Client: The target is a tetratricopeptide repeat protein from Thermogemmatispora, and the binder is a nanobody. Both are numbered straight along the chain, not by an antibody scheme.
Target sequence: QIGIPQIICNILYEYGFVYLEQERFELAEKAFNEMLSFIPEGGQDLIALAQYGLARVAAAKGQLNQALSLARASAKVLELVGYRYAKEVRNWLRSICQD
Starting design: QVQLQESGGGSVQAGGSLKLSCAASGRTGELRMIGWFRQAPGQDREFVATIVGSELLLYADSVKGRFTISRDNAKNTGYLQMNSLKPEDTAVYYCAAAFAIGRGRRGVEFYWGQGTQVTVSS

Here is the predicted structure of the unmutated complex.
């Protein structure tokens, strides 16, 4: 049985990217930040996913330094725990670092 | 200790409306989330609608445009207005709420309501 914290985090993550795709950056940022409030104890993977979402919003807003800081923090955690999204975050981080 | 009191369920014909309520009682921190999930026989509990924080209103695609979620902070109560009901909406509806633990932003405590039956006949 999936508990409420995981369900809400998944919903917020998905909706954060929907808002980002619609260029509704303030709502996207709010969704990812609210995700941090519901993460259960030991949910470092969820924290890293929220950080990745916030990095995507920051980049879309032209805030490159903040995007890099958040994405690097996210990738580090995901690589440490062997999470399947680590490659995605690293690839995206490389894409925003190139000229 | 928090308890969620649910009300407003019942039987209606397709096309009808119902309004669910979920009132929290007991000592609580700040209300961080309130929402509804539903469970039809033989199925997993599925998301219906939620208010997260002060301004994120999120709806499952299957209810968008037909259901409206709202809340009254002074009463620690959430409401789900369900319009244009379909037989597929038949389920037990469970309120869920999250309240802040202490002063920090790291933790919340989650509570389920006891569930209320909604039956929509053809």
């Amino acid at each position: 049985q999936i508990g409420i914290p995981q369900i809400i985090c998944n919903i917020l993550y998905e909706y954060g990217f929907v808002y980002l795709e619609q260029e509704r950056f303030e709502l996207a940022e709010k969704a990812f930040n609210e995700m941090l409030s519901f993460i259960p104890e030991g949910g470092q993977d969820l924290i890293a996913l929220a950080q990745y979402g916030l990095a995507r919003v920051a980049a879309a807003k032209g805030q490159l330094n903040q995007a890099l800081s958040l994405a690097r923090a996210s990738a580090k955690v995901l690589e440490l725990v062997g999470y399947r999204y680590a490659k995605e975050v690293r690839n995206w981080l490389r894409s925003i670092c190139q000229d | 200790q928090v308890q969620l009191q649910e009300s407003g369920g019942g039987s209606v014909q397709a096309g009808g409306s119902l309004k669910l309520s979920c009132a929290a009682s007991g000592r609580t921190g700040e209300l961080r989330m309130i929402g509804w999930f539903r469970q039809a026989p033989g199925q997993d509990r599925e998301f219906v609608a939620t208010i997260v924080g002060s301004e994120l209103l999120l709806y499952a695609d299957s209810v968008k445009g037909r259901f409206t979620i709202s809340r009254d902070n002074a009463k620690n109560t959430g409401y789900l207005q369900m319009n244009s009901l379909k037989p597929e909406d038949t389920a037990v509806y469970y309120c869920a709420a999250a309240f802040a633990i202490g002063r920090g932003r790291r933790g919340v405590e989650f509570y389920w309501g006891q569930g209320t039956q909604v039956t929509v006949s053809s």
How does the starting design sit?

Consultant: It lies across helices of the target, and its contacts are mostly greasy. In CDR3, F110 rests against target I4, P5 and F38, with A98 and V108 also against F38. In CDR1, M33 covers target I8 and F38, while R32 hydrogen-bonds to S37. In CDR2, V52 meets target L12, E34 and F38, L56 lies along K30 and A31, L58 leans on Y15, and E55 forms a salt bridge with K30. The backbone of Y59 hydrogen-bonds to Y15. Framework residues F37, F47 and W112 add contacts with target I7, I11 and I4. All of this is modelled, not measured: each mutation's effect is inferred by comparing how a structure prediction model rates the interface with and without it.

Client: Take G53K, in CDR2. What does a long, charged side chain do there?

Consultant: The predicted effect is neutral: the mutant ranks level with the starting design, which remains the current lead. G53 sits at the edge of the interface, just grazing target E34, and K53 does no more. Lysine's positive charge could in principle attract E34, but no salt bridge appears in the model, which may be why nothing is gained. V52 next door loses its contact with target L12.

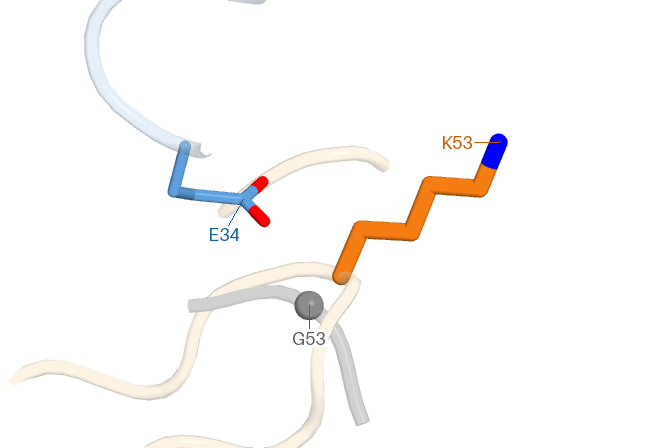
G53K in close-up, with the old side chain gray, the new one orange and target residue E34 blue. Each close-up shows one of several predicted models, with close polar atoms joined by dashes; a bond that most other predictions lack is treated as absent in the text.

Client: And R103S, in CDR3?

Consultant: No real change in predicted affinity, so the current lead stays. R103 has no steady contact with the target, and neither does S103. Swapping a large charged side chain for a small polar one probably matters little where nothing is being touched. The model does drop two CDR2 contacts, V52 with target L12 and L56 with A31, without a clear effect on the ranking.

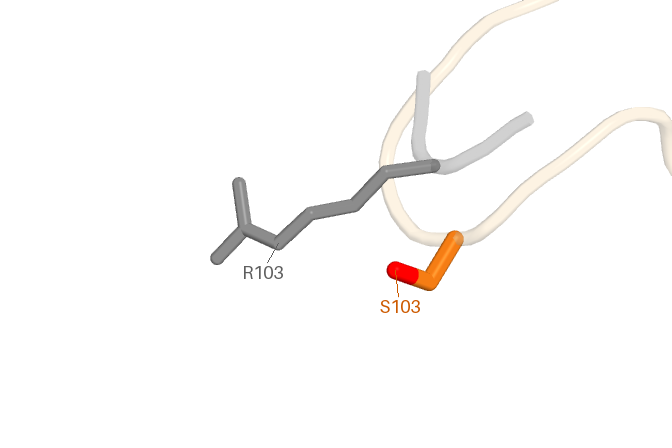
R103S in close-up, where no target residue lies close enough to be drawn.

Client: What about L58I, in CDR2, where the leucine leans on target Y15?

Consultant: This mutant ranks better and becomes the current lead, so I58 is carried forward. I58 keeps Y15 and also reaches target I11. Leucine and isoleucine are equally large and greasy, so the likely difference is shape: isoleucine branches closer to the backbone. Elsewhere, the backbone of L57 gains a hydrogen bond to target Y19 and A96 gains contact with I4, while V52 loses L12.

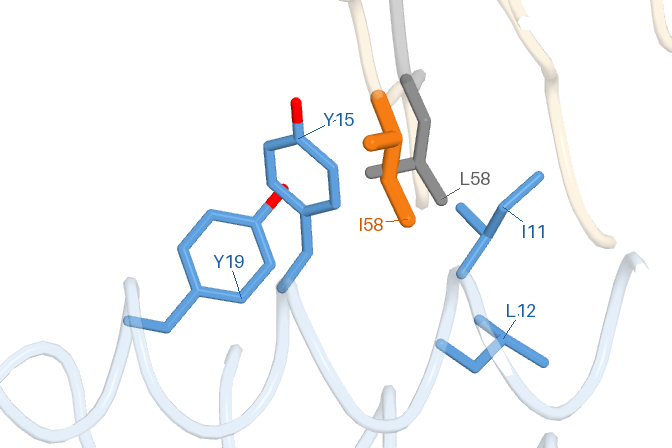
L58I in close-up, beside target residues I11, L12, Y15 and Y19.

Client: Now I58L/R103G, which puts leucine back at 58 and makes 103 a glycine.

Consultant: The pair is disfavored by the calculation, and the current lead keeps I58 and R103. L58 touches target Y15 and Y19 but gives up I11. The L57 backbone hydrogen bond to Y19 and the A96 contact with I4 also disappear. Position 103 has no steady contact before or after. The loss fits the earlier gain from isoleucine, though this mutant alone can't separate the two mutations.

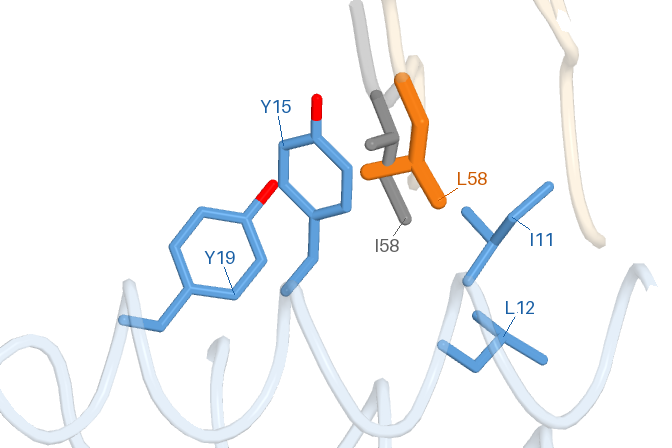
I58L in close-up, beside target residues I11, L12, Y15 and Y19.

Client: How does L56V/Y59R do? Both positions are in CDR2.

Consultant: It is predicted to diminish binding, so neither mutation is kept. In the current lead, L56 rests against target Y19 and A31; V56 touches K30 instead. R59 still makes the backbone hydrogen bond to Y15 that Y59 makes, as a backbone contact can survive a change of side chain. Valine's smaller greasy surface is a plausible part of the loss, but the arginine came with it, so the blame can't be assigned. A regained contact between V52 and target L12 doesn't rescue the pair.

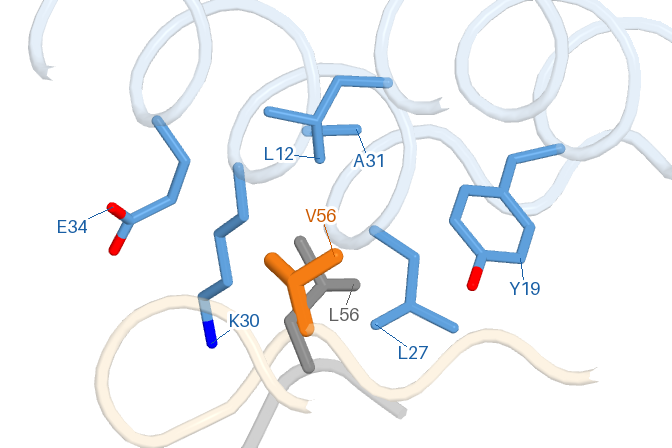
L56V in close-up, beside target residues L12, Y19, L27, K30, A31 and E34.

Client: Consider M33Y/Y111M, one mutation in CDR1 and one in CDR3.

Consultant: Predicted affinity is essentially unchanged, and the current lead stands. Y33 covers the same target residues as M33, I8 and F38, and M111 only brushes I4, just as Y111 does. Tyrosine is large and partly greasy, which may be why it can stand in for methionine here. Around them, F47 gains target Y15, V52 gains L12 and F110 gains I8, but the salt bridge from E55 to K30 is lost. Those shifts may offset one another.

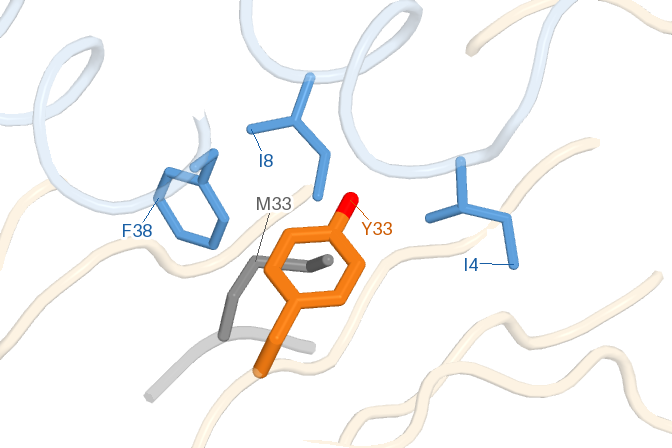
M33Y in close-up, beside target residues I4, I8 and F38.

Client: Then E55D/L57Y, both in CDR2. E55 is the partner of target K30.

Consultant: The calculation favors this one, and both mutations enter the current lead. D55 keeps the salt bridge with K30: aspartate is shorter than glutamate but carries the same negative charge. At 57, the backbone hydrogen bond to target Y19 drops out, leaving Y57 only lightly in touch with that residue. V52 regains L12. The contacts don't clearly explain the gain, and the two mutations aren't tested apart.

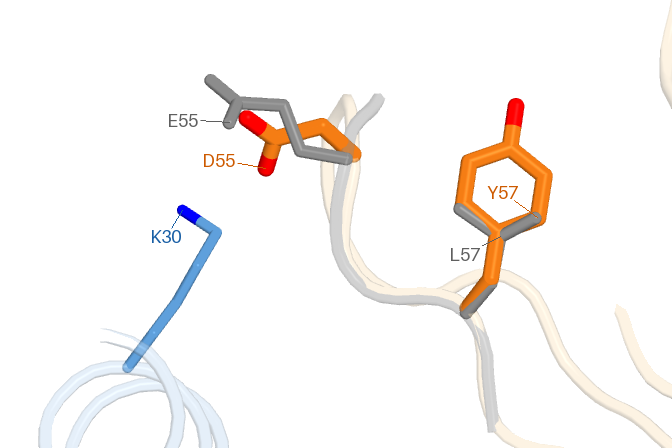
E55D and L57Y in close-up, beside target residue K30.

Client: What happens with I58L/E109D, the second of them in CDR3?

Consultant: Predicted affinity falls, and the current lead is unchanged. As before, L58 trades target I11 for Y19 while holding Y15. Position 109 has no steady target contact with either acid, so the drop more likely comes from 58, though the pair doesn't prove it. The framework residue W112 also loses its contact with target I7.

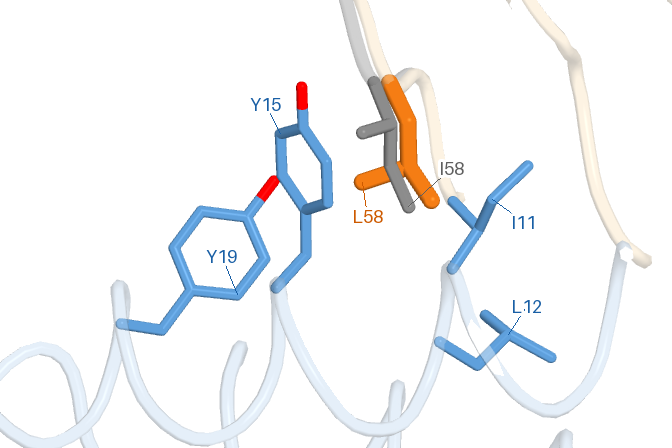
I58L in close-up, beside target residues I11, L12, Y15 and Y19.

Client: M33F/F110W puts new aromatic rings in CDR1 and CDR3. Does that suit this greasy surface?

Consultant: The pair ranks worse, so M33 and F110 stay. The direct contacts look healthy: F33 covers target I8 and F38 as M33 does, and W110 keeps I4, P5 and F38 while adding I8. What goes missing is polar: the R32 hydrogen bond to S37 and the Y59 backbone hydrogen bond to Y15. Tryptophan's extra bulk may disturb the fit, but the model doesn't show which mutation is responsible.

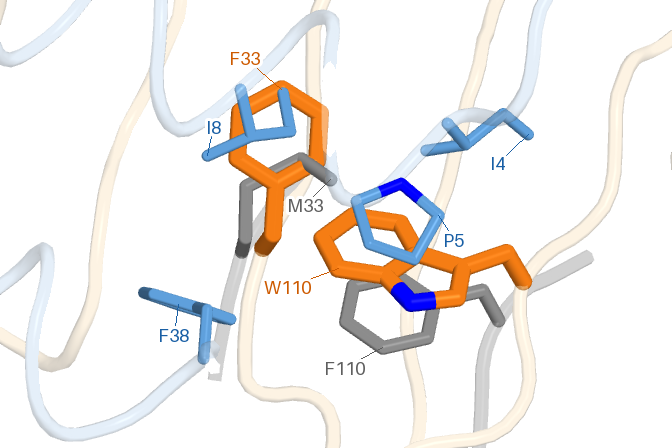
M33F and F110W in close-up, beside target residues I4, P5, I8 and F38.

Client: Try I58V, then. Valine branches in the same place as isoleucine.

Consultant: Valine is predicted to bind less well than isoleucine, and I58 remains. V58 still meets target Y15 but no longer I11. It is one carbon smaller, so a shorter reach is the likely reason. R32 also loses its hydrogen bond to S37. This mutation is tested alone, so the fall belongs to it.

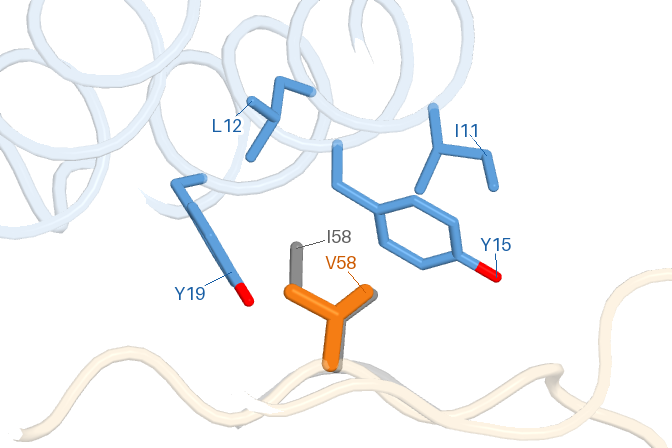
I58V in close-up, beside target residues I11, L12, Y15 and Y19.

Client: What of Y59T/V108H, in CDR2 and CDR3?

Consultant: The predicted effect is positive, and both mutations join the current lead. V108 only skims target S37 in the design it replaces, whereas H108 lies against F38. Histidine's ring offers a flat face to another aromatic, which may help. At 59, the backbone hydrogen bond to Y15 is gone and T59 makes only slight contact there, so that bond doesn't seem essential. How much each mutation contributes is unknown.

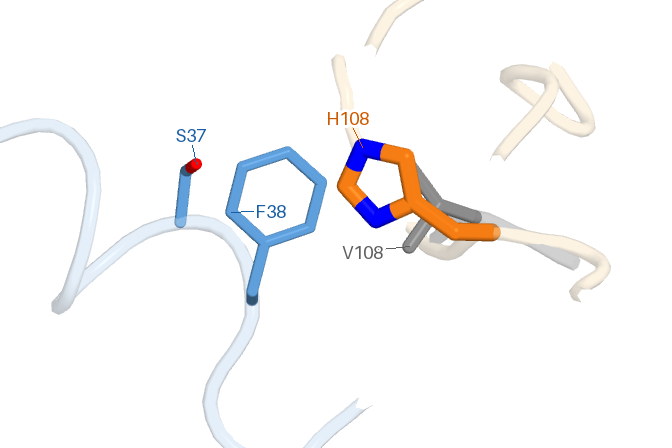
V108H in close-up, beside target residues S37 and F38.

Client: Next is L56Y/F110I, which changes a greasy contact in CDR2 and another in CDR3.

Consultant: This mutant ranks far worse, and the current lead keeps L56 and F110. There, L56 lies on target K30 and A31, and F110 on I4, P5 and F38. For the mutant, the model finds no placement it trusts, so there are no new contacts to interpret. Nor can this pair say which mutation does the damage.

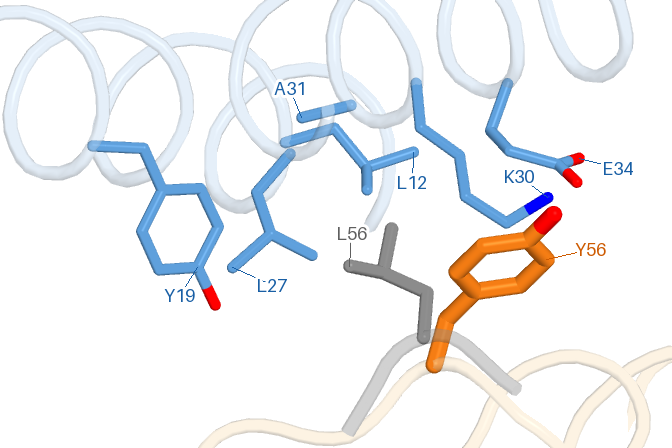
L56Y laid onto the earlier design's pose, beside target residues L12, Y19, L27, K30, A31 and E34.

Client: So what does F110I do alone?

Consultant: By itself it is strongly disfavored by the calculation, and F110 stays. I110 still reaches target I4 and P5 but loses F38. Isoleucine is greasy yet smaller and not aromatic, so it probably can't fill the same space. Other contacts slip too: F47 with Y15, V52 with I8 and W112 with I7. This mutation alone could therefore account for much of the previous pair's drop, while L56Y remains unjudged.

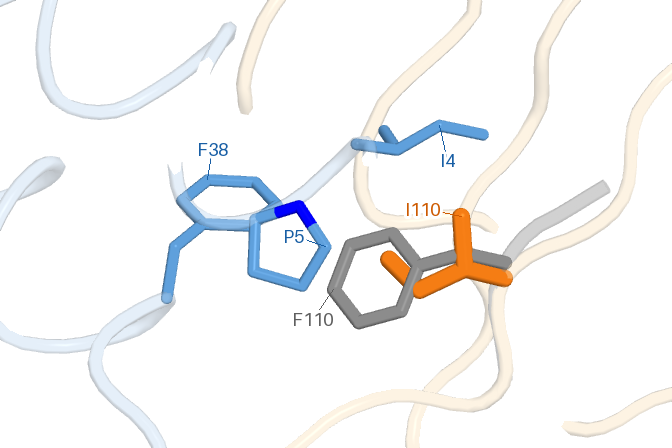
F110I in close-up, beside target residues I4, P5 and F38.

Client: And L56S, also alone?

Consultant: Predicted affinity drops sharply, so L56 is retained. S56 only grazes target K30 and E34, where leucine had lain firmly on K30 and A31. Serine is small and polar, and so a poor substitute for a broad greasy side chain. The R32 salt bridge with E34, present in the current lead, is lost as well, along with V52's contact with I8.

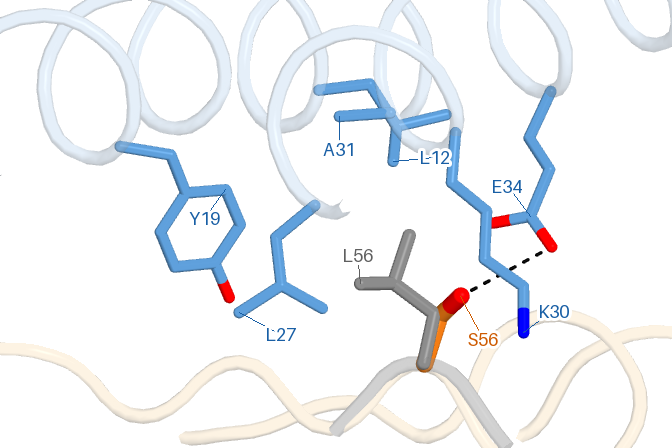
L56S in close-up, beside target residues L12, Y19, L27, K30, A31 and E34.

Client: Would F110L be gentler than isoleucine at that position?

Consultant: It still ranks worse, though the drop is smaller than with isoleucine, and phenylalanine holds its place. L110 keeps only target I4, losing P5 and F38, and V52 loses I8. As with isoleucine, the missing aromatic ring is the likely cause.

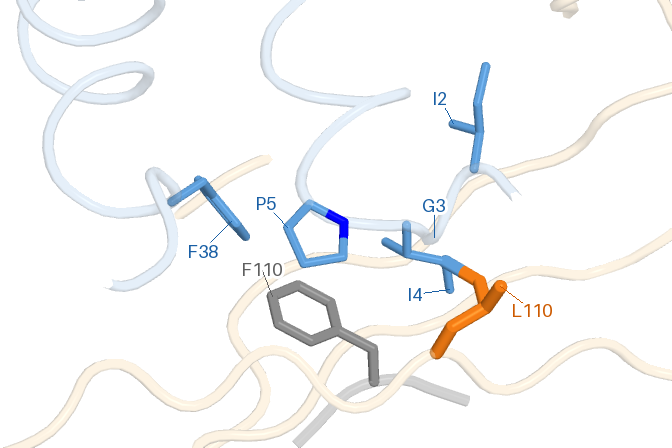
F110L in close-up, beside target residues I2, G3, I4, P5 and F38.

Client: What about T50Y/I58W, two large aromatics in CDR2?

Consultant: The pair is predicted to diminish binding severely, so T50 and I58 stay. In the current lead, T50 skims target I8 and I58 leans on Y15. With both replaced, the model offers no reliable pose, and so no contacts to compare. Too much bulk is a reasonable suspicion, but the two mutations can't be told apart.

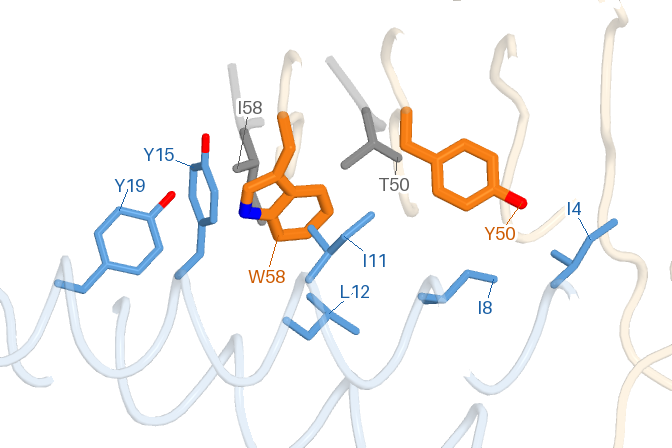
T50Y and I58W in close-up, beside target residues I4, I8, I11, L12, Y15 and Y19.

Client: Which design comes out on top, then?

Consultant: The one carrying E55D, L57Y, L58I, Y59T and V108H. It ranks far better than the starting design, and its predicted interface is confident, though whether it truly binds is unknown.
Final design: QVQLQESGGGSVQAGGSLKLSCAASGRTGELRMIGWFRQAPGQDREFVATIVGSDLYITADSVKGRFTISRDNAKNTGYLQMNSLKPEDTAVYYCAAAFAIGRGRRGHEFYWGQGTQVTVSS

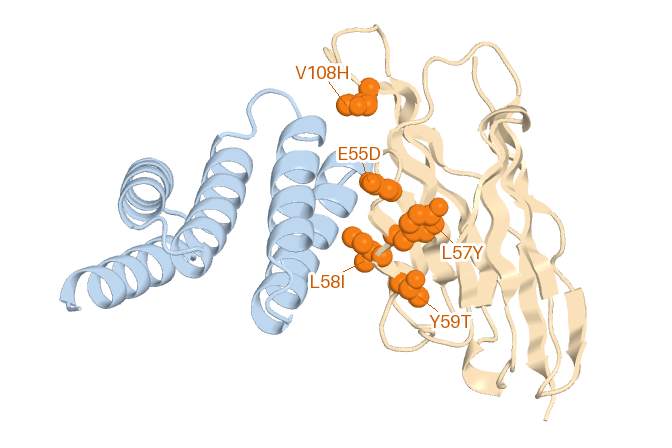
The whole final complex, with the target pale blue, the binder pale orange and the side chains that differ from the start as orange spheres.

Client: What does this target want from a binder?

Consultant: The predictions favor a greasy core with a few well-placed charges. At 110, keep phenylalanine against target I4, P5 and F38: isoleucine and leucine each fall short alone, and tryptophan does so alongside M33F. At 58, isoleucine suits Y15 best: leucine and valine rank lower, and tryptophan fails together with T50Y. At 56, keep leucine over K30 and A31. Serine is costly there, while valine and tyrosine are tried only in losing pairs.

Around that core, an acid at 55 can pair with K30, and R32 can reach E34 or S37. M33 covers I8 and F38; tyrosine seems tolerated there, judging from a pair. Histidine at 108, facing F38, comes with a gain shared with Y59T, just as D55 and Y57 share theirs.

Positions 53 and 103 offer little: G53K and R103S change nothing much. What the predictions warn against is shrinking the greasy contacts at 56, 58 and 110, or making them polar, and, more tentatively, crowding them with larger rings.